Designing a nanobody against a bacterial polymerase nucleotidyl transferase domain-containing protein

The target is a bacterial polymerase nucleotidyl transferase domain-containing protein: MKPLKKWENMPSCTEDFLRKIKFSISNLVPNSDIILHGSRVRNEAHEHSDWDLVILVDGPVDKTTTLNIKDCLYDLELENNEIISSIVRTKQEWKSPKYLSLPFRIAVENEGIVL

The starting nanobody, numbered sequentially along its chain: QVQLVESGGGLVQAGGSLRLSCAASGLSPLYNRRGWFRQAPGKEREFVAAIGLFGGANYADSVKGRFTISRDNSKNTQYLQMNSLKPEDTAVYYCAAWRFAGDYRSGVNAYWGQGTQVTVSS

Predicted starting complex, target first:
Amino acid sequence: MKPLKKWENMPSCTEDFLRKIKFSISNLVPNSDIILHGSRVRNEAHEHSDWDLVILVDGPVDKTTTLNIKDCLYDLELENNEIISSIVRTKQEWKSPKYLSLPFRIAVENEGIVL
Amino acid sequence: QVQLVESGGGLVQAGGSLRLSCAASGLSPLYNRRGWFRQAPGKEREFVAAIGLFGGANYADSVKGRFTISRDNSKNTQYLQMNSLKPEDTAVYYCAAWRFAGDYRSGVNAYWGQGTQVTVSS
């Protein structure tokens, strides 16, 4: 994974959108990690491609936390005319042996952009 | 029981304004996505506007700049302010509430109101 500041050739409007996501989610869930992955980082995206996020939080993921994150992202989708697809996991389970061996986890680790 | 009740429709001259209201009751907390759709005679139901829990909004191109969606979360009520009305806006207007779904404008598995008629005469 690499930080957002190291993503060369990123369009400036993309940076503004990703910074809005970072700001909104970090205010909602302090100490969260937000990772962009998928076609947008692989340069395979179309105009209507999703923005694929992995959101890693401290402590247990309950329904209230997940709902608040999803509702926050929905407002951003509406305001920016974008589609956001997200999963929410704990930092602990993301680092677990079970997750480290999953193809999805490996792909996110290799391609992911940390917001 | 879930109920969505529209009000504020009616007959108005072109260039006029209307404000639609939709009061919701019985919705689970998961139904925080709100919107308005409309259906003209002989046409498919089409998206008009959507609003999220925190006030982010999106509009169909045909109404952008003329219509404003809003909500009052304390009253579980959403509104559509319709300005500069045109005869093409004539339709039954439905309020909707839904949860996580694919396209943010689709309204899949939404609860729907009964609809309120808006008629714009030239």

All structures and binding effects here are computed rather than measured.

Trial 1 changes the binder's Leu30 to Ile in CDR1, and Leu53 to Arg and Ala57 to His in CDR2. Leu30 rests on target Leu67, Leu53 lies against target Asp71 with its backbone hydrogen-bonded to target Asp75, and Ala57 grazes target Leu78 and Glu79. The variant is predicted to outperform the starting design and becomes the reference, the best design so far, on which further replacements are made. Arg53 keeps the old contacts and adds a salt bridge to target Asp71 and a hydrogen bond to target Asn68. A positive charge plausibly suits this acidic patch, although its effect is not isolated.

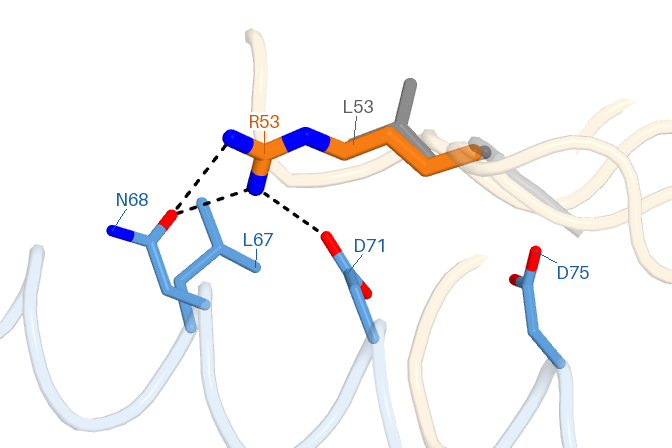
Leu53 to Arg, with the old side chain gray, the new one orange, and target Leu67, Asn68, Asp71 and Asp75 blue. In every panel, a dashed line is a polar contact in that particular model; a bond that most other predictions lack is treated as absent in the text.

Trial 2 changes Val108 to Glu, at a CDR3 position with no stable target contact. Our model suggests that recognition is unaffected, and the reference stays. The glutamate finds no partner either.

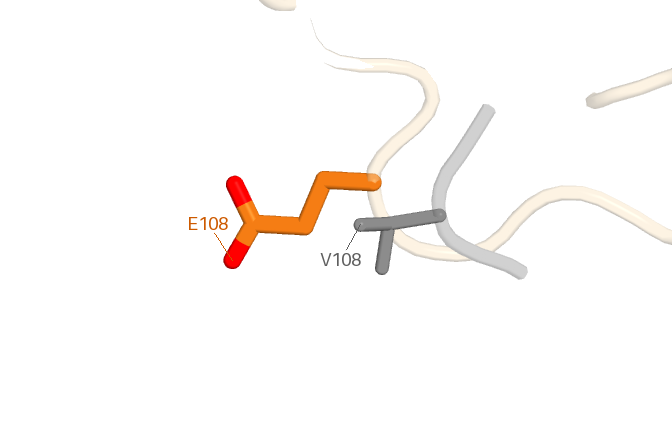
Val108 to Glu, with no target residue close enough to draw.

Trial 3 changes Gly102 to Arg, at another CDR3 position without a stable contact. This variant is predicted to engage the target more strongly and becomes the reference. Arg102 forms a salt bridge with target Asp50, so the gain probably comes from reaching a charge that glycine cannot.

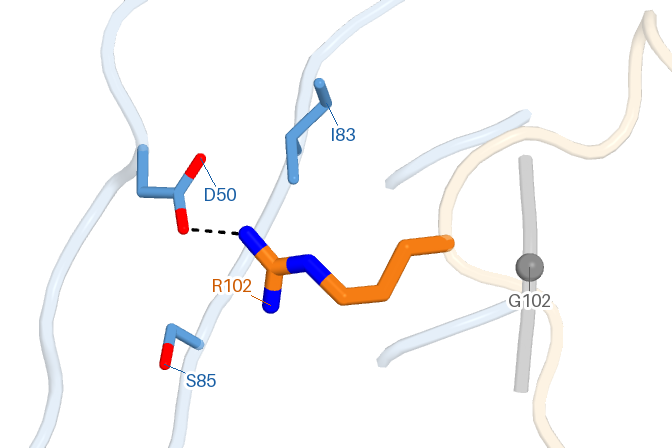
Gly102 to Arg near target Asp50, Ile83 and Ser85, with the old binder laid onto the new pose.

Trial 4 changes Gly52 to Asp, Gly55 to Asn and Asn58 to Asp. Gly52 grazes target Tyr74, Asp75 and Leu78, the Gly55 backbone hydrogen-bonds to target Asp75, and Asn58 touches target Leu78 and bonds to its backbone. In the prediction, the binder falls far below the reference, which is kept. No reliable bound arrangement emerges. The acidic target surface may repel the added carboxylates, or the loop may need its glycines.

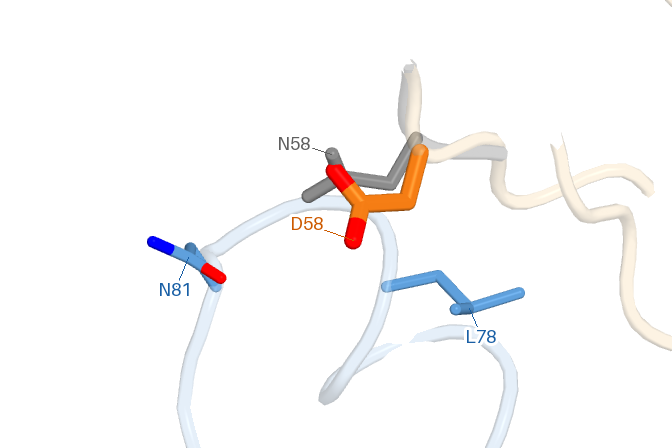
Asn58 to Asp, overlaid on the reference pose near target Leu78 and Asn81.

Trial 5 changes Gly52 to Asn, Phe54 to Leu and Gly55 to Phe. Phe54, between the same two glycines, lies against target Asp71, Cys72 and Asp75 and bonds to the last through its backbone. Our model suggests that these replacements severely hinder recognition, and they are dropped. The binder cannot be placed with confidence. Since no charge is added, crowding or altered loop shape is a likelier cause than repulsion.

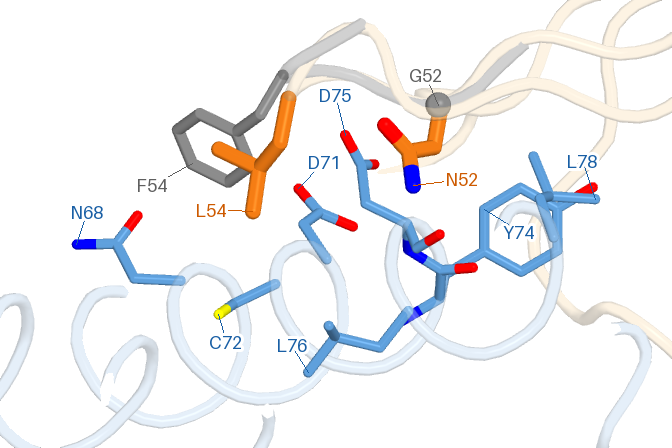
Phe54 to Leu and Gly52 to Asn, overlaid on the reference pose near target Asp71, Cys72, Tyr74 and Asp75.

Trial 6 changes Gly52 to Leu, Arg53 to Val and Ala101 to Ser. Gly52 skims the target, the Arg53 side chain bonds to target Asn68 and Asp71, and Ala101 has no lasting contact. The variant is expected to engage far less strongly than the reference and is discarded. Its position is uncertain, but valine cannot supply arginine's polar bonds, and leucine may not fit where glycine sits.

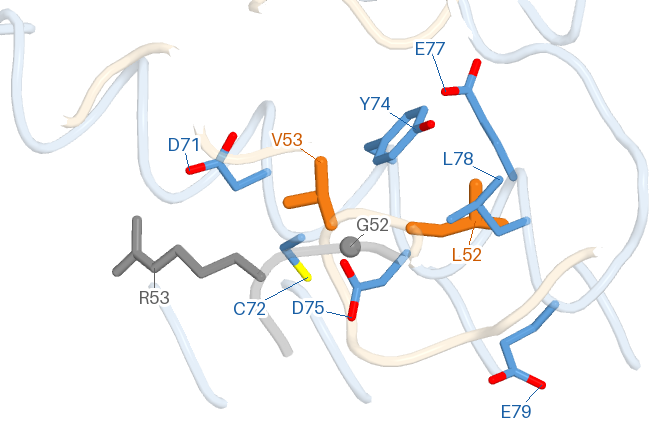
Arg53 to Val and Gly52 to Leu, overlaid on the reference pose near target Asp71, Tyr74, Asp75 and Leu78.

Trial 7 changes only Phe54 to Ile, replacing the ring that covers target Asp71, Cys72 and Asp75. The binder is predicted to underperform the reference by a wide margin, so phenylalanine stays. Ile54 keeps the backbone bond and the other packing but loses target Asp71. A broad, flat ring probably covers this helical surface better than a short, branched side chain.

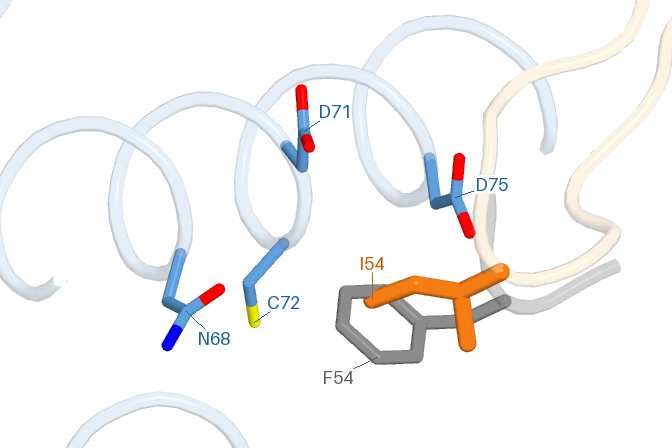
Phe54 to Ile beside target Asn68, Asp71, Cys72 and Asp75.

Trial 8 repeats Val108 to Glu, now with Arg102 present and the valine still lacking a target partner. Our model suggests no effect on recognition, and the reference stands. Glu108 makes no stable contact, and a new hydrogen bond from binder Arg105 to target Asn81 brings no evident benefit.

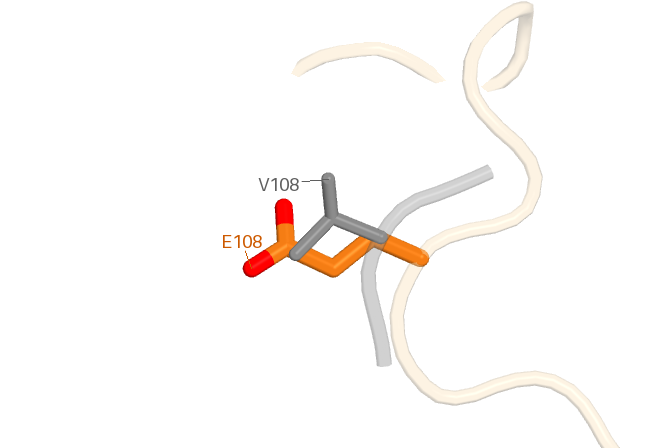
Val108 to Glu, with no target residue within drawing range.

Trial 9 changes Arg53 to Leu, Gly56 to Lys and His57 to Ala. Arg53 pairs with target Asp71, while the backbones of Gly56 and, in this reference, His57 bond to target Asp75 and Glu79 respectively. Computed engagement is far weaker than for the reference, which is retained. No dependable complex is found. Positions 53 and 57 merely regain their starting residues, which casts suspicion on Lys56 distorting the loop without proving it.

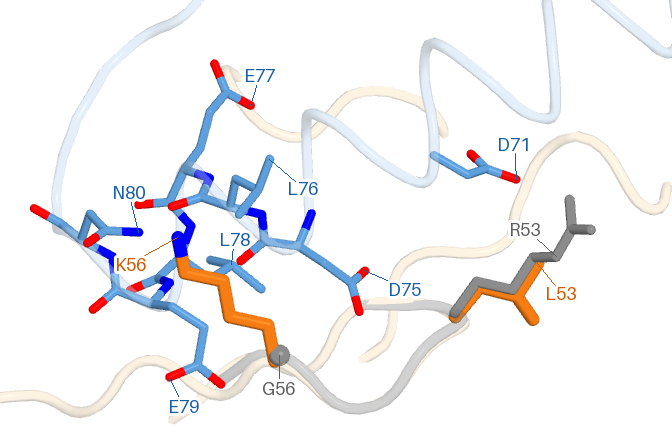
Arg53 to Leu and Gly56 to Lys, overlaid on the reference pose near target Asp71, Asp75 and Glu79.

Trial 10 changes Asn32 to Arg, Arg33 to Tyr and Gly55 to Ala. In CDR1, Asn32 hydrogen-bonds to target Asp71 and Arg33 leans on target Tyr74, while Gly55 in CDR2 bonds to target Asp75. The modelled binder greatly underperforms the reference and is set aside. Without a trustworthy pose, disruption of the CDR1 contacts cannot be separated from loss of the glycine.

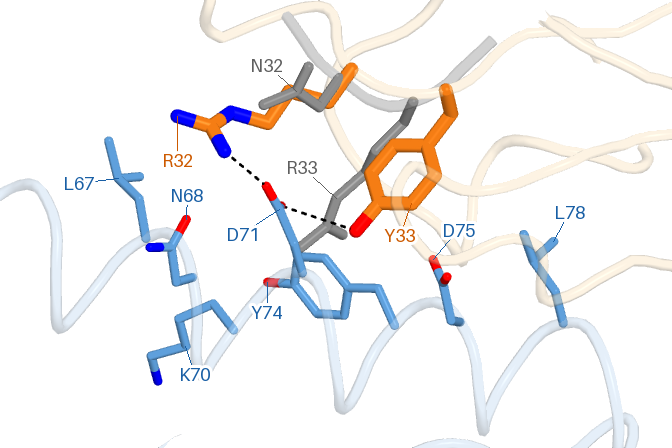
Arg33 to Tyr and Asn32 to Arg near target Lys70, Asp71 and Tyr74.

Trial 11 changes Gly52 to Glu, Phe54 to Val and Phe100 to Met. The first two sit by target Asp75, and Phe100 rests on target Lys70. Our model suggests that recognition suffers heavily, so the reference holds. The binding geometry is unresolved, but the result fits the earlier losses on filling position 52 or removing the ring at 54.

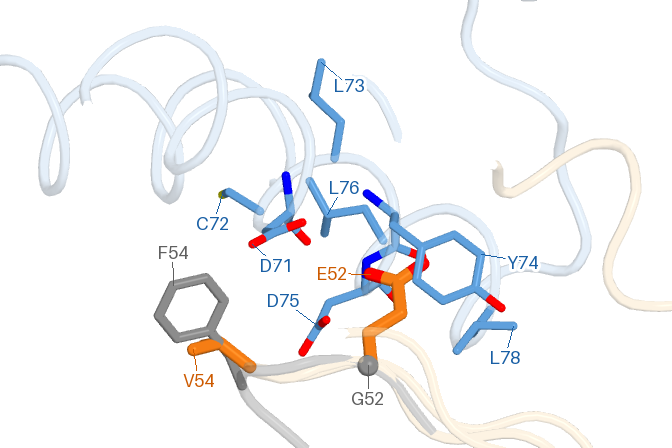
Phe54 to Val and Gly52 to Glu, overlaid on the reference pose near target Asp71, Cys72, Tyr74 and Asp75.

Trial 12 changes Ala101 to Gly, removing a methyl group with no stable target contact. The variant is predicted to engage about as strongly as the reference and is not adopted. Gly101 also lacks a partner, and although neighboring Arg102 now touches target Ile83, this appears to add little.

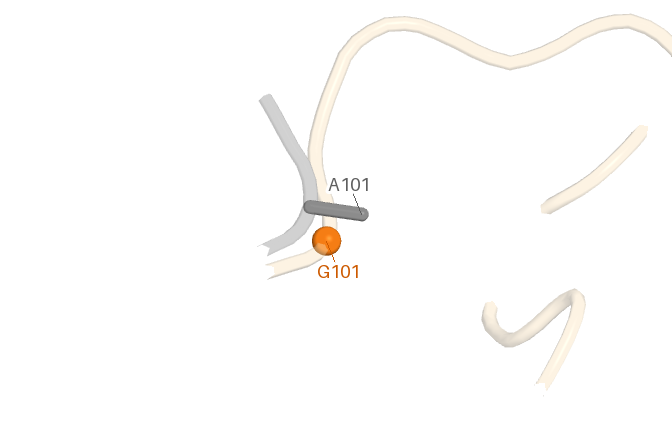
Ala101 to Gly, with no target residue near enough to show.

Trial 13 changes Phe100 to Leu, Ala101 to Gly and Arg102 to Tyr. Phe100 touches target Lys70, Ala101 has no partner, and Arg102 pairs with target Asp50. The binder is predicted to outperform the reference and takes its place. Leu100 still touches target Lys70, but Tyr102 has no stable contact, and Asn58 loses its bond to target Leu78. Binder Arg105 gains a salt bridge to target Glu77, while binder Asp103 settles against target Tyr74, close to the like charge of that glutamate. The gain may come from a rearranged CDR3, and no single replacement can be credited.

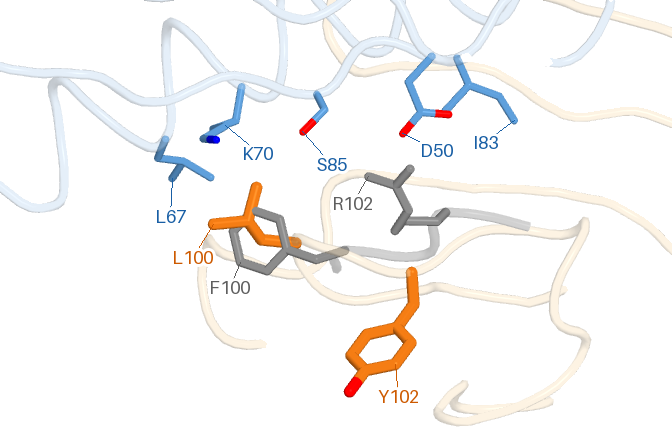
Phe100 to Leu and Arg102 to Tyr near target Asp50, Leu67, Lys70 and Ile83.

Trial 14 changes Ile51 to Pro, Gly52 to Ala and Gly55 to His. The first two brush target Tyr74 and Leu78, and Gly55 bonds to target Asp75. Our model suggests sharply poorer recognition, and the reference is unchanged. No convincing pose results. Proline restricts the backbone and both glycines are gone, so CDR2 may be unable to adopt its binding shape.

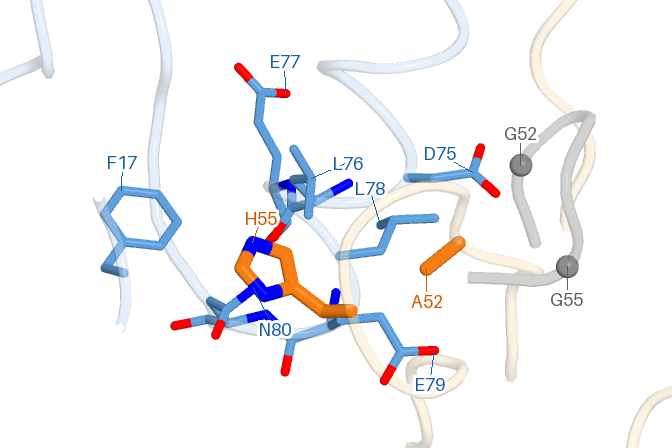
Gly55 to His and Gly52 to Ala, overlaid on the reference pose near target Asp75, Leu78 and Glu79.

Trial 15 changes Ala50 to Thr, Phe54 to Leu and Leu100 to Arg. Ala50 touches target Leu78, Phe54 covers target Asp71, Cys72 and Asp75, and Leu100 meets target Lys70. The variant is computed to engage far less strongly than the reference and is dropped. Thr50 keeps its contact, but Leu54, like isoleucine, misses target Asp71. Arg100 leaves target Lys70, perhaps through charge repulsion. Binder His57 and Asn58 also lose their contacts with target Glu79 and Leu78.

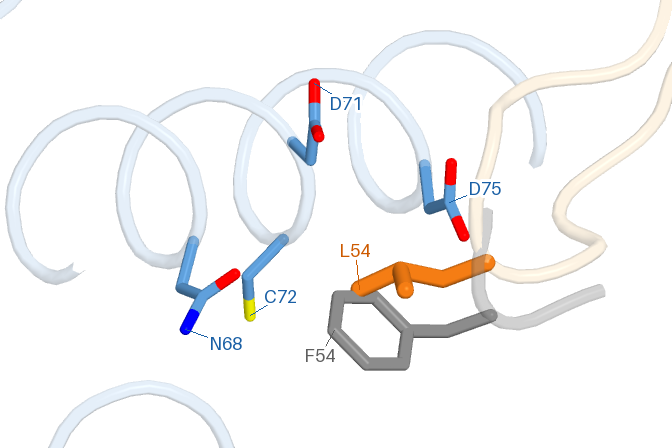
Phe54 to Leu beside target Asn68, Asp71, Cys72 and Asp75.

Trial 16 changes Pro29 to Leu, Arg53 to Phe and Phe54 to Leu. Pro29 grazes target Leu67, and the other two both contact target Asp71. The binder is predicted to fall far short of the reference, which stays. Leu29 gains packing against target Leu67, and the backbone bonds to target Asp75 survive. However, positions 53 and 54 both release target Asp71, and the bond to target Asn68 and salt bridge to target Glu77 disappear. These losses probably outweigh the added packing.

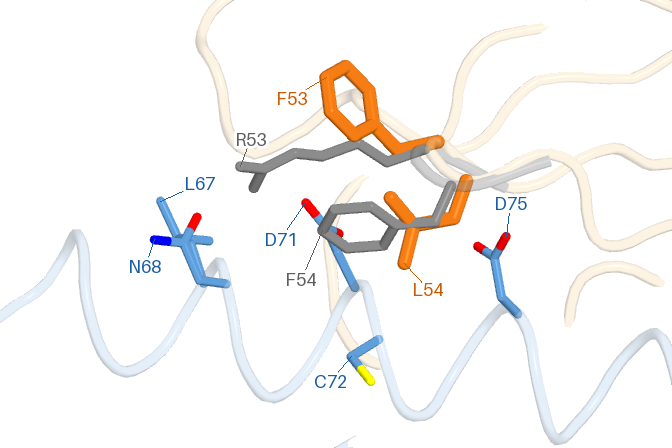
Phe54 to Leu and Arg53 to Phe near target Asn68, Asp71, Cys72 and Asp75.

Trial 17 changes Asn58 to Tyr, Leu100 to Ser and Tyr104 to Phe. Asn58 and Tyr104 lie against target Leu78, and Leu100 against target Lys70. Our model suggests that the replacements hinder recognition, and they are not kept. Tyr58 adds contact with target Asn81, and binder Arg33 gains a salt bridge to target Asp71, but Ser100 and Phe104 only skim the surface. Looser CDR3 packing and lost bonds to target Glu77 and Glu79 may explain the decline.

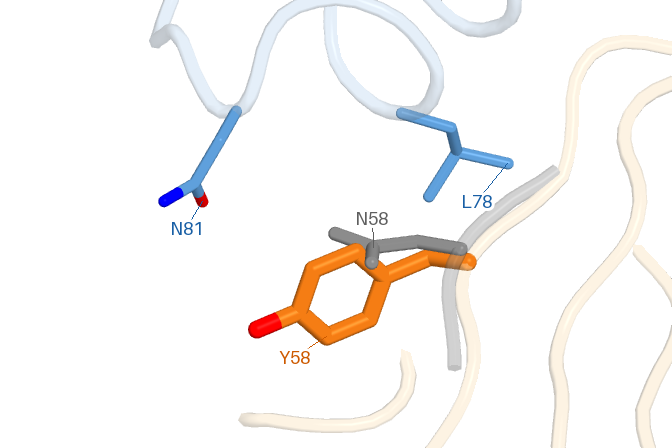
Asn58 to Tyr beside target Leu78 and Asn81.

The best design overall comes from trial 13. It carries Ile30, Arg53, His57, Leu100, Gly101 and Tyr102, has a confidently modelled interface, and is predicted to far outperform the start.

Its sequence: QVQLVESGGGLVQAGGSLRLSCAASGLSPIYNRRGWFRQAPGKEREFVAAIGRFGGHNYADSVKGRFTISRDNSKNTQYLQMNSLKPEDTAVYYCAAWRLGYDYRSGVNAYWGQGTQVTVSS

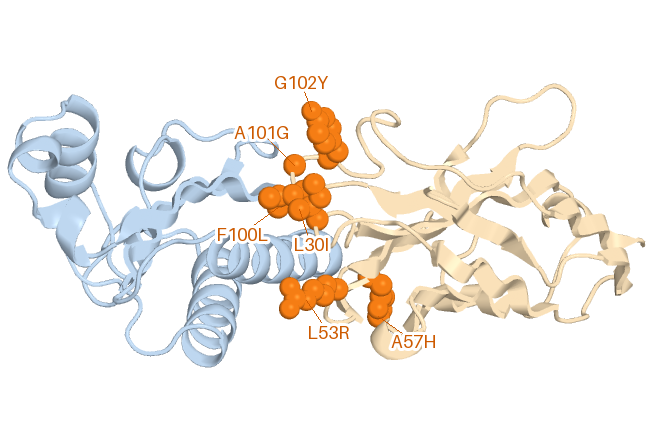
The final complex, with the target pale blue, the binder pale orange and side chains that differ from the start as orange spheres.

The predictions favor a binder that grips the acidic, helical surface around target Asp71 and Asp75. In CDR2, this means a long, positive arginine at 53, a phenylalanine ring at 54, and backbone hydrogen bonds from positions 53 to 56 to target Asp75. Around that core, the binder's polar Asn32 bonds to target Asp71, Arg33 rests on target Tyr74, and Ala50, Asn58 and Tyr104 gather around target Leu78. In CDR3, the favored design has a hydrophobic residue at 100 against target Lys70 and a positive Arg105 paired with target Glu77, while the salt bridge from position 102 can be given up.

The predictions argue against aliphatic replacements for Phe54 and, less directly, against polar or charged residues at 100. They also favor keeping glycine at 52, 55 and 56: every variant that replaces one fares far worse, although none of these glycines is replaced alone.